The target was ferredoxin from Tremblaya princeps: MAHIVTEGCINCKYTCCVSVCPTDCFREGPNFLAIDQSECVDCSMCARECPAGAVHPESAAPIGSCHFARINMELAMLWPAVRARRDRLRCADRWRSVRRKLHLLRI

The starting antibody Fv, with its heavy chain (HC) and light chain (LC) each numbered sequentially, was: VH: EVQLVESGGGLVQPGGSLRLSCAASGFTSSNGFMHWVRQAPGKGLEWVAYINLKRGKTYYADSVKGRFTISADTSKNTAYLQMNSLRAEDTAVYYCARGSPSPSIPKSEWLGPHYWGQGTLVTVSS VL: DIQMTQSPSSLSASVGDRVTITCRASQSVYNRLAWYQQKPGKAPKLLIYSASTLQSGVPSRFSGSRSGTDFTLTISSLQPEDFATYYCQQDSFHPLTFGQGTKVEIK

Structure prediction before any mutation:
């Protein structure tokens, strides 16, 4: 199993998780990060770094988040690798507690 | 048969430098993670650093950050630990260790130090 | 940093005894815990990884388990070659950390 990025990351992109990933398996989109699960070593280091609580082991993902496993897989094939922490999105702190953001995800 | 052989240990004065080498053989892949772990005389194990052999990404214990540099030459199947500004508390047996980098083994098992060398002694003393 | 606290620090036991060693993580490390055996003058040897998975070639009298942040190494029937020091280690946080060790001695 691998880790996945879930809904909490949408419009936040804090990127704290990127700096601790031993395999640089994060891929960067406009308002979300995805994990390339084929490179993930399932170490959980990233899960504790996210201020939005958006990163989880697939087996322990929040209720209603199981479709994010497929979303991460598909987006990781499209998006470029990100290897260093970046500034979070401008309104990240406003969005971190907002639920039901899937419709806002940008490809 | 997998083997890890450390070398380069010895006696060095405080403030001095030393470079350790870890020669790896018998691994089916040059990818994976190489670690240095040390053990002071009569004490427990302390993780020092690792390097991702594929990506070159490194992580260090706080006690050595800024003074030690881990590196690797994958063409020679060798990892290195450059130790600068050595202190008496750096005195230890230094082990190199490696995860299980095999296509048949899940990547979740590649990070942790599964295979260990015999160690090389570093003594930092006046 | 994650503290890995082993209990007991040392114990005395007889051949044939059931031996239990506990390791507590100061925060959740999921199943990212390994157990090592070290004999005097030798390198550590991996016994158990992923909390409960027995390494190839390790006798079946060794077992590991997890309950939350508490991990247990059990030797079901102690043998003469099992007198050694045992360490737990987590690889779910940087820095990676070992427990302080548990020395198992002849009674």
């Amino acid at each position: 199993m691998a880790h996945i990025v879930t809904e909490g990351c949408i419009n936040c992109k804090y990127t704290c998780c990127v700096s601790v990933c031993p395999t640089d398996c994060f891929r960067e989109g406009p308002n979300f990060l995805a994990i390339d699960q084929s490179e993930c070593v399932d170490c959980s280091m990233c899960a504790r770094e996210c201020p939005a609580g958006a990163v989880h082991p697939e087996s322990a993902a929040p209720i209603g988040s199981c479709h994010f496993a497929r979303i991460n897989m598909e987006l990781a094939m499209l998006w470029p690798a990100v290897r260093a922490r970046r500034d979070r999105l401008r309104c990240a702190d406003r969005w971190r507690s907002v639920r039901r953001k899937l419709h806002l995800l940008r490809i | 048969e997998v083997q890890l052989v450390e070398s380069g240990g010895g006696l060095v004065q405080p403030g001095g430098s030393l470079r350790l080498s870890c020669a790896a053989s018998g691994f089916t892949s040059s990818n994976g993670f190489m670690h240095w772990v040390r053990q002071a005389p009569g004490k427990g194990l302390e993780w020092v650093a690792y390097i991702n052999l594929k990506r070159g990404k490194t992580y260090y214990a706080d006690s050595v950050k800024g003074r030690f540099t881990i590196s690797a030459d994958t063409s020679k199947n060798t990892a290195y630990l450059q130790m600068n500004s050595l202190r008496a508390e750096d005195t230890a047996v230094y082990y190199c260790a490696r995860g299980s980098p095999s296509p048949s083994i899940p990547k979740s098992e590649w990070l942790g130090p599964h295979y260990w060398g015999q160690g090389t002694l570093v003594t930092v003393s006046s | 940093d994650i503290q890995m606290t082993q209990s007991p620090s040392s114990l005395s036991a007889s051949v044939g005894d059931r031996v239990t060693i506990t390791c507590r993580a100061s925060q959740s490390v999921y199943n990212r815990l390994a157990w090592y055996q070290q004999k005097p003058g030798k390198a550590p040897k991996l016994l158990i990884y992923s909390a409960s998975t027995l390494q190839s070639g390790v006798p079946s009298r060794f077992s590991g388990s997890r309950s939350g942040t508490d991990f247990t190494l059990t030797i079901s029937s102690l043998q003469p070659e099992d007198f050694a020091t045992y360490y737990c280690q987590q690889d779910s946080f940087h820095p990676l950390t070992f427990g302080q060790g548990t020395k198992v001695e002849i009674k």

All structures and binding effects were computed rather than measured, and these predictions may be mistaken.

LC Ser92Arg, in CDR-L3, left predicted binding about the same. The serine had hydrogen-bonded to target Arg48 through both side chain and backbone, whereas the arginine lay against target Ser44 and bonded to its backbone. LC Phe93 also lost its packing on target Arg48. One set of contacts had apparently been traded for another of similar worth, and the starting sequence remained the working design.

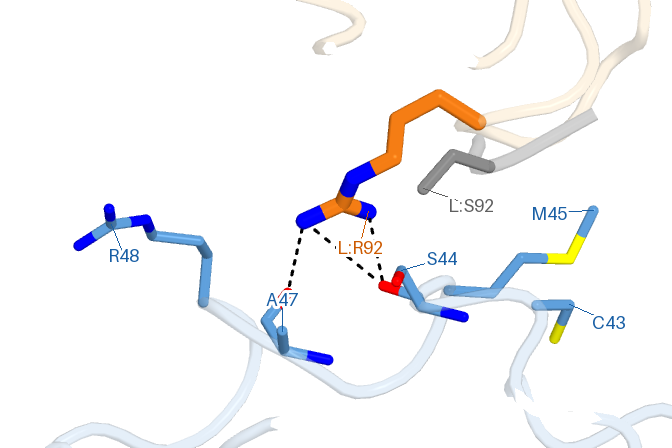
LC Ser92Arg beside target Ser44 and Arg48, with the old side chain in gray, the new one in orange and target residues in blue. Dashes in these pictures mark polar contacts in a single prediction; the text goes by what most predictions agree on, which may be fewer bonds.

With HC Lys107Pro and LC Ser92Glu together, computed binding went down sharply. The lysine, in CDR-H3, had donated a hydrogen bond to the backbone of target Ser38, and the serine had engaged target Arg48. Proline cannot donate such a bond and constrains a loop, but the variant could not be placed reliably on the target, and the two effects could not be separated. Neither edit was kept.

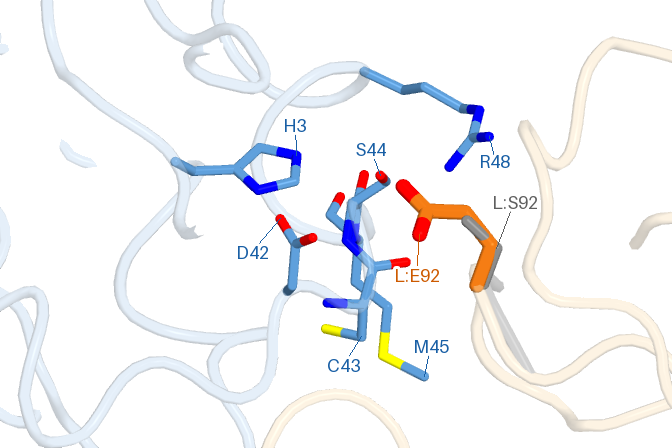
LC Ser92Glu near target Ser44 and Arg48, with the variant laid onto the earlier design's pose.

LC Tyr30Pro, in CDR-L1, made no clear difference to predicted binding. The tyrosine had rested on target Ser44, Arg48 and Pro57, while the proline only grazed Ser44. New contacts elsewhere, including a bond from LC Arg32 to the backbone of target Cys43, may have compensated. The aromatic ring seemed dispensable, but the edit was not adopted.

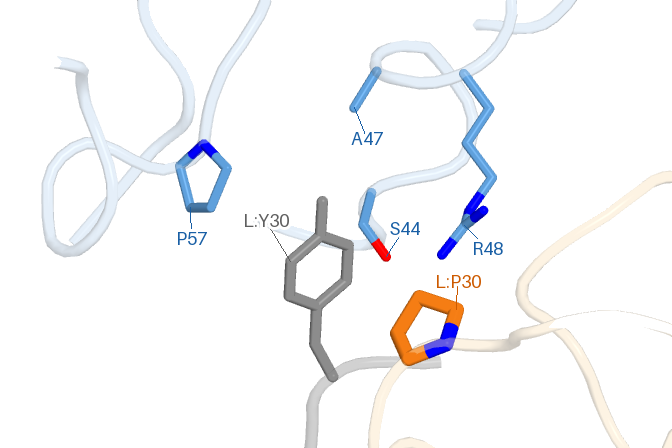
LC Tyr30Pro with target Ser44, Arg48 and Pro57.

The variant combining HC Lys57Arg and LC Ser92Arg was more likely to bind, by the model. In CDR-H2, the lysine had formed a salt bridge with target Asp24 and hydrogen bonds to the backbone of Val18 and Cys21. Arginine preserved the bridge, bonded to the backbone of target Val18, Ser19 and Arg83, and packed on Pro22. Its broad guanidinium group can serve several acceptors at once, which suits a patch of exposed carbonyls. LC Arg92 again engaged target Ser44. Since that edit had been neutral alone, the gain probably came from HC Arg57, although it may have needed both. The pair entered the working design.

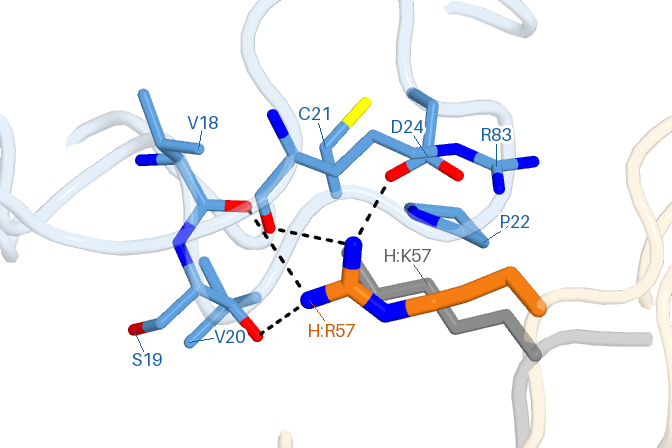
HC Lys57Arg among target Val18, Ser19, Cys21, Pro22, Asp24 and Arg83.

Predicted binding was stronger with LC Tyr30Glu. The tyrosine had by then been hydrogen-bonding to target Arg48, whereas the glutamate merely brushed Ser44 and formed no salt bridge. Its direct contacts therefore did not explain the gain. Possibly its negative charge, which proline had lacked, eased the clustering of LC Arg32, LC Arg92 and target Arg48. The edit was carried forward.

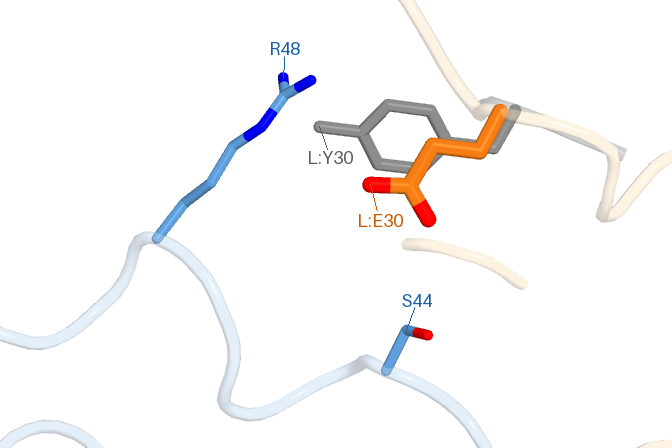
LC Tyr30Glu with target Ser44 and Arg48.

HC Tyr50His, made together with HC Leu111Tyr, left predicted binding much weaker. The tyrosine in CDR-H2 had packed on target Pro22, and the leucine in CDR-H3 had lightly touched target Cys43 and Met45. No dependable complex emerged. Histidine may have covered the proline poorly, or the new tyrosine may have crowded the interface, and both edits were dropped.

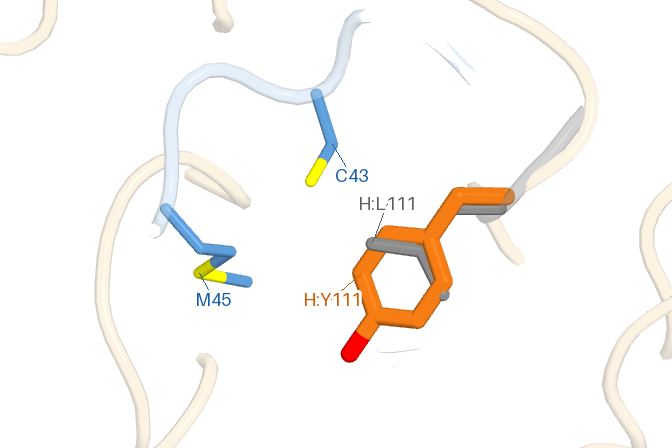
HC Leu111Tyr near target Cys43 and Met45, with the variant laid onto the earlier design's pose.

Computed binding fell steeply with HC Lys107Met, which was discarded. The lysine had bonded to the backbone of target Met1, Gln37 and Cys40 and packed on Met1 and Val41, while the methionine variant had no well-defined position on the target. Methionine offers similar reach without the charged amino group, so that group was probably the anchor. Its loss could also have contributed to the result with proline.

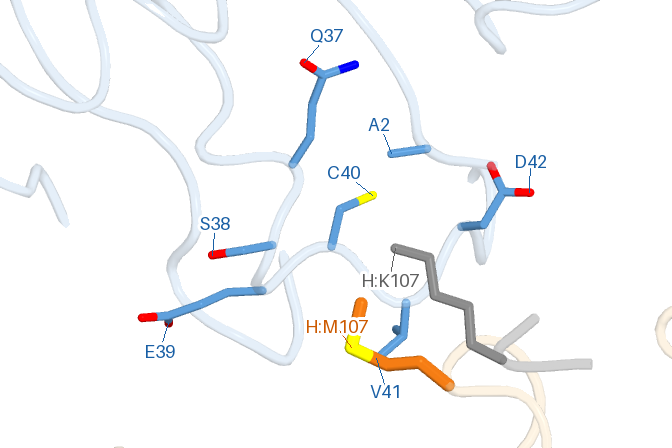
HC Lys107Met with target Gln37, Cys40, Val41 and Asp42.

HC Tyr50Phe plus LC Arg32Tyr gave a variant far less likely to bind, by the model. The phenylalanine still packed on target Pro22. In CDR-L1, the new tyrosine packed on target Cys43 and Ser44, and the backbone bond shifted from Cys43 to Asp42. Elsewhere, HC Asn52 and HC Lys107 each lost a bond to the target backbone. Removing a hydroxyl, or a positive charge near target Asp42, might have mattered, but neither was tested alone. The working design was unchanged.

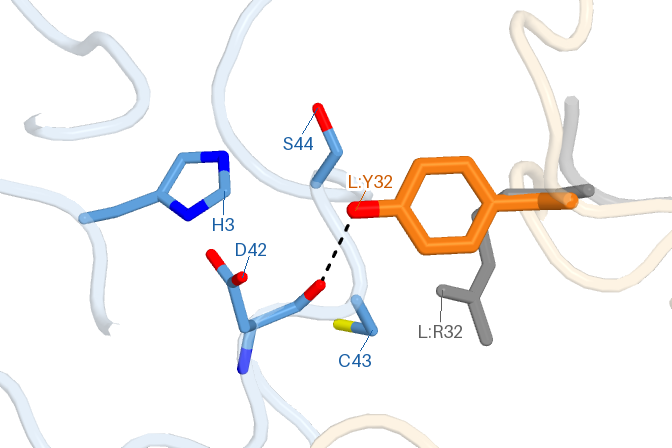
LC Arg32Tyr beside target Asp42, Cys43 and Ser44.

For HC Phe33Asn, in CDR-H1, predicted binding was weaker. The phenyl ring had packed on target Pro22, whereas the smaller, polar asparagine made no lasting contact. HC Asn52 came to pack on that proline but lost its hydrogen bond to it. The site appeared to need a nonpolar surface, and phenylalanine was retained.

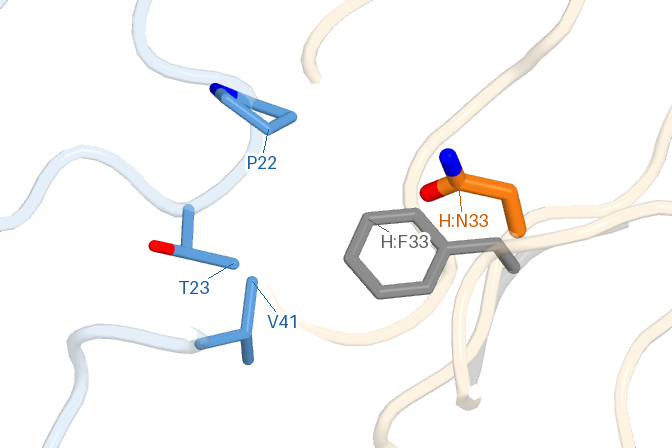
HC Phe33Asn with target Pro22, Thr23 and Val41.

HC Arg57Trp sent computed binding far down and was rejected. The arginine had joined a salt bridge to target Asp24 with three backbone bonds, and its replacement yielded no trustworthy arrangement of the complex. Tryptophan is bulky and uncharged, with a single side-chain donor, so it presumably could not do what lysine and arginine had done here.

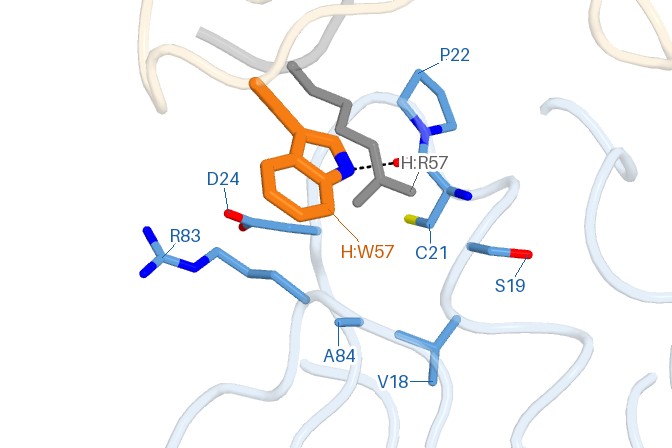
HC Arg57Trp among target Val18, Ser19, Pro22, Asp24 and Arg83.

Predicted binding became much weaker with HC Phe33Tyr. The phenylalanine had lain against target Pro22, and with tyrosine the binding geometry was uncertain. The added hydroxyl may have lacked room or a polar partner. Taken with the asparagine variant, this suggested a snug, nonpolar site, and phenylalanine again stayed.

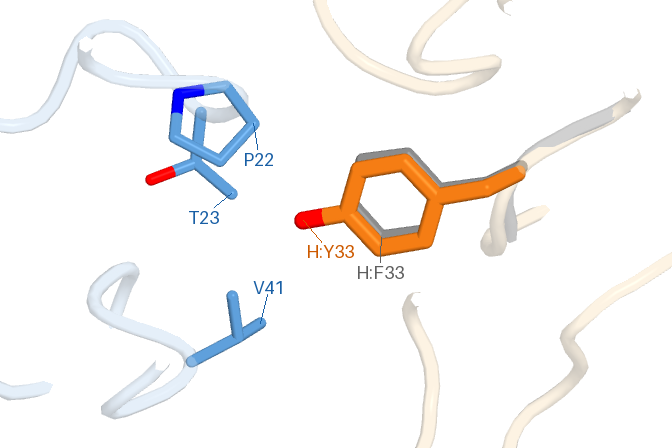
HC Phe33Tyr near target Pro22, Thr23 and Val41, with the variant laid onto the earlier design's pose.

With LC His94Trp, in CDR-L3, computed binding went up. Histidine had packed on target Val20 and Met45. Tryptophan kept both contacts, reached Pro22 and hydrogen-bonded to the backbone of Val20. Around it, HC Phe33 shifted from target Pro22 to Thr23 and Val41, and HC Tyr50 bonded to the Pro22 backbone as HC Asn52 let go. The larger ring probably filled this hydrophobic patch more completely, and it joined the working design.

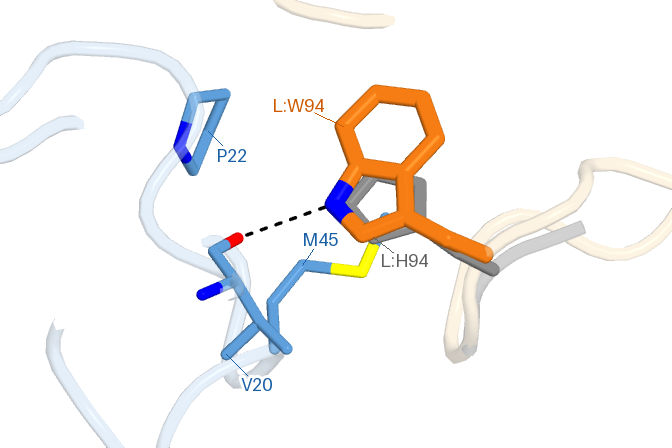
LC His94Trp with target Val20, Pro22 and Met45.

The LC Phe93Tyr variant was about as likely to bind as before, by the model. Phenylalanine had made only glancing contact with target Met45, and tyrosine added an equally faint touch on Arg48. The position seemed too peripheral for a hydroxyl to matter, and the edit was not kept.

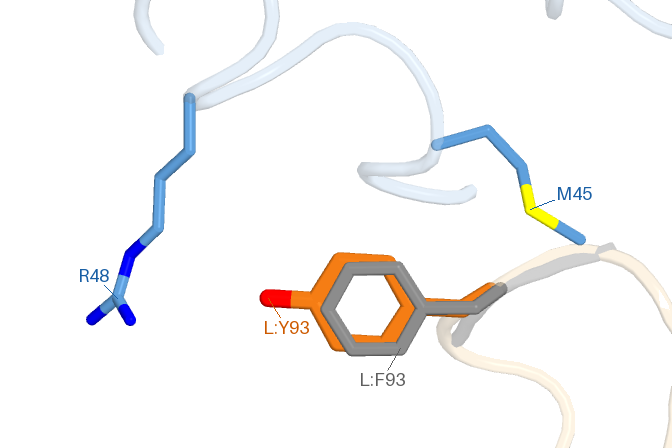
LC Phe93Tyr near target Met45 and Arg48.

HC Ser108Tyr, in CDR-H3, made predicted binding far weaker. The serine had sat against target Asp42, whereas the tyrosine packed on Val41. HC Phe33 lost its own contact with that valine, and HC Arg57 and HC Lys107 each lost a bond to the target backbone. The large ring may have displaced these anchors, and serine was retained.

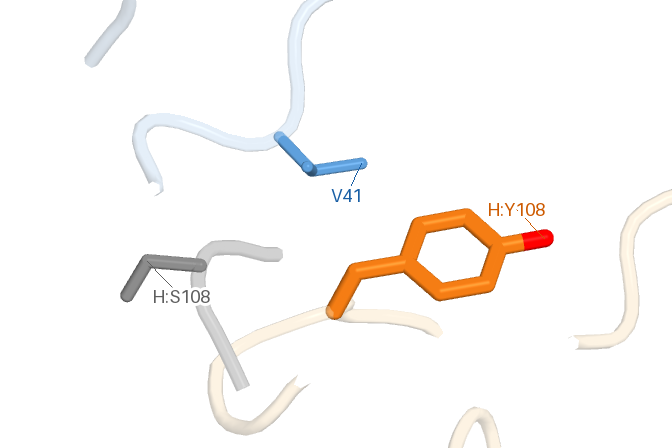
HC Ser108Tyr with target Val41, the old binder laid onto the new pose.

Computed binding went down heavily with LC Arg92Glu. The arginine had bonded to the backbone of target Ser44 despite the nearby positive charge of target Arg48. Glutamate formed a salt bridge with Arg48 and a hydrogen bond to Ser44, so the local contacts did not account for the loss. Farther away, HC Arg57 lost its bond to target Cys21 and HC Lys107 its packing on Cys40, hinting at a less favorable overall fit. Arginine stayed.

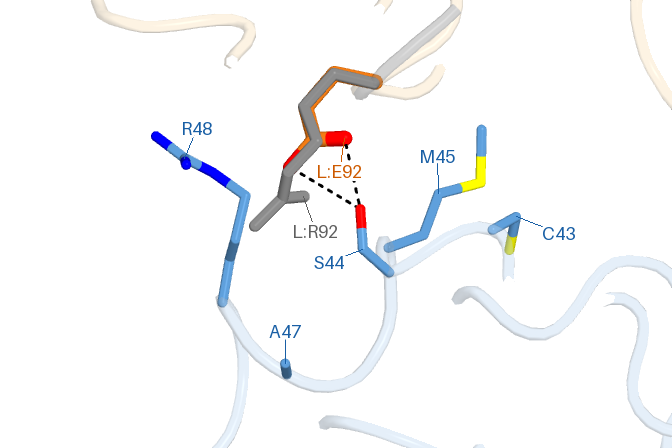
LC Arg92Glu beside target Ser44, Met45 and Arg48.

HC Phe33Tyr paired with LC Asp91Asn was less likely to bind, by the model. The tyrosine kept the contact with target Val41 but lost Thr23, while LC residue 91, in CDR-L3, only skimmed target Met45 in either form. LC Arg32 also stopped packing on target Cys43. The decline agreed with the earlier tyrosine result, although the second edit's share was unknown, and neither was adopted.

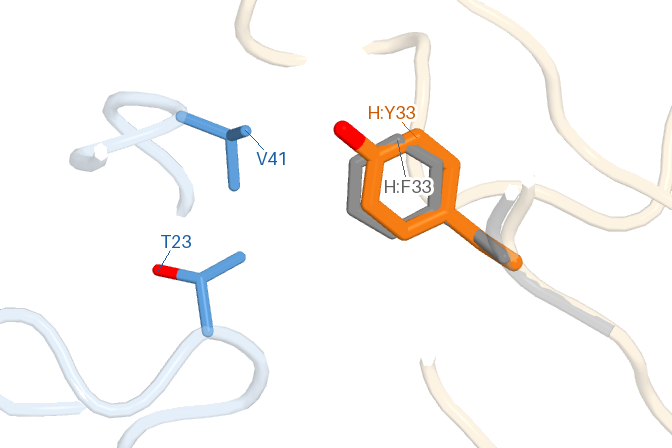
HC Phe33Tyr with target Thr23 and Val41.

The best design carried HC Lys57Arg, LC Tyr30Glu, LC Ser92Arg and LC His94Trp. Its interface was modelled with confidence, and its predicted binding was much stronger than at the start. Its sequence was: VH: EVQLVESGGGLVQPGGSLRLSCAASGFTSSNGFMHWVRQAPGKGLEWVAYINLKRGRTYYADSVKGRFTISADTSKNTAYLQMNSLRAEDTAVYYCARGSPSPSIPKSEWLGPHYWGQGTLVTVSS VL: DIQMTQSPSSLSASVGDRVTITCRASQSVENRLAWYQQKPGKAPKLLIYSASTLQSGVPSRFSGSRSGTDFTLTISSLQPEDFATYYCQQDRFWPLTFGQGTKVEIK

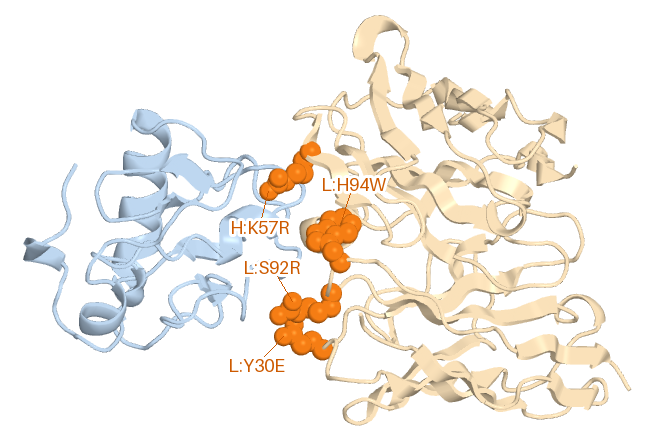
The whole final complex, with the target in pale blue, the binder in pale orange and the side chains that differ from the start as orange spheres.

Overall, the predictions favored positively charged hydrogen-bond donors facing the target backbone: arginine at HC 57 beside target Asp24, and lysine at HC 107 beside target Met1 and Cys40. They also favored aromatic packing, with tryptophan at LC 94 over target Val20, Pro22 and Met45, and phenylalanine at HC 33 against target Thr23 and Val41. HC Tyr50, HC Tyr59 and LC Arg32 supplied further backbone bonds, though none was tested alone. At the margins, glutamate was preferred at LC 30, serine or arginine suited LC 92, and either phenylalanine or tyrosine served at LC 93. The changes to avoid were uncharged replacements at HC 57 or HC 107, polar groups at HC 33, a bulky ring at HC 108, and glutamate at LC 92, even though it could pair with target Arg48.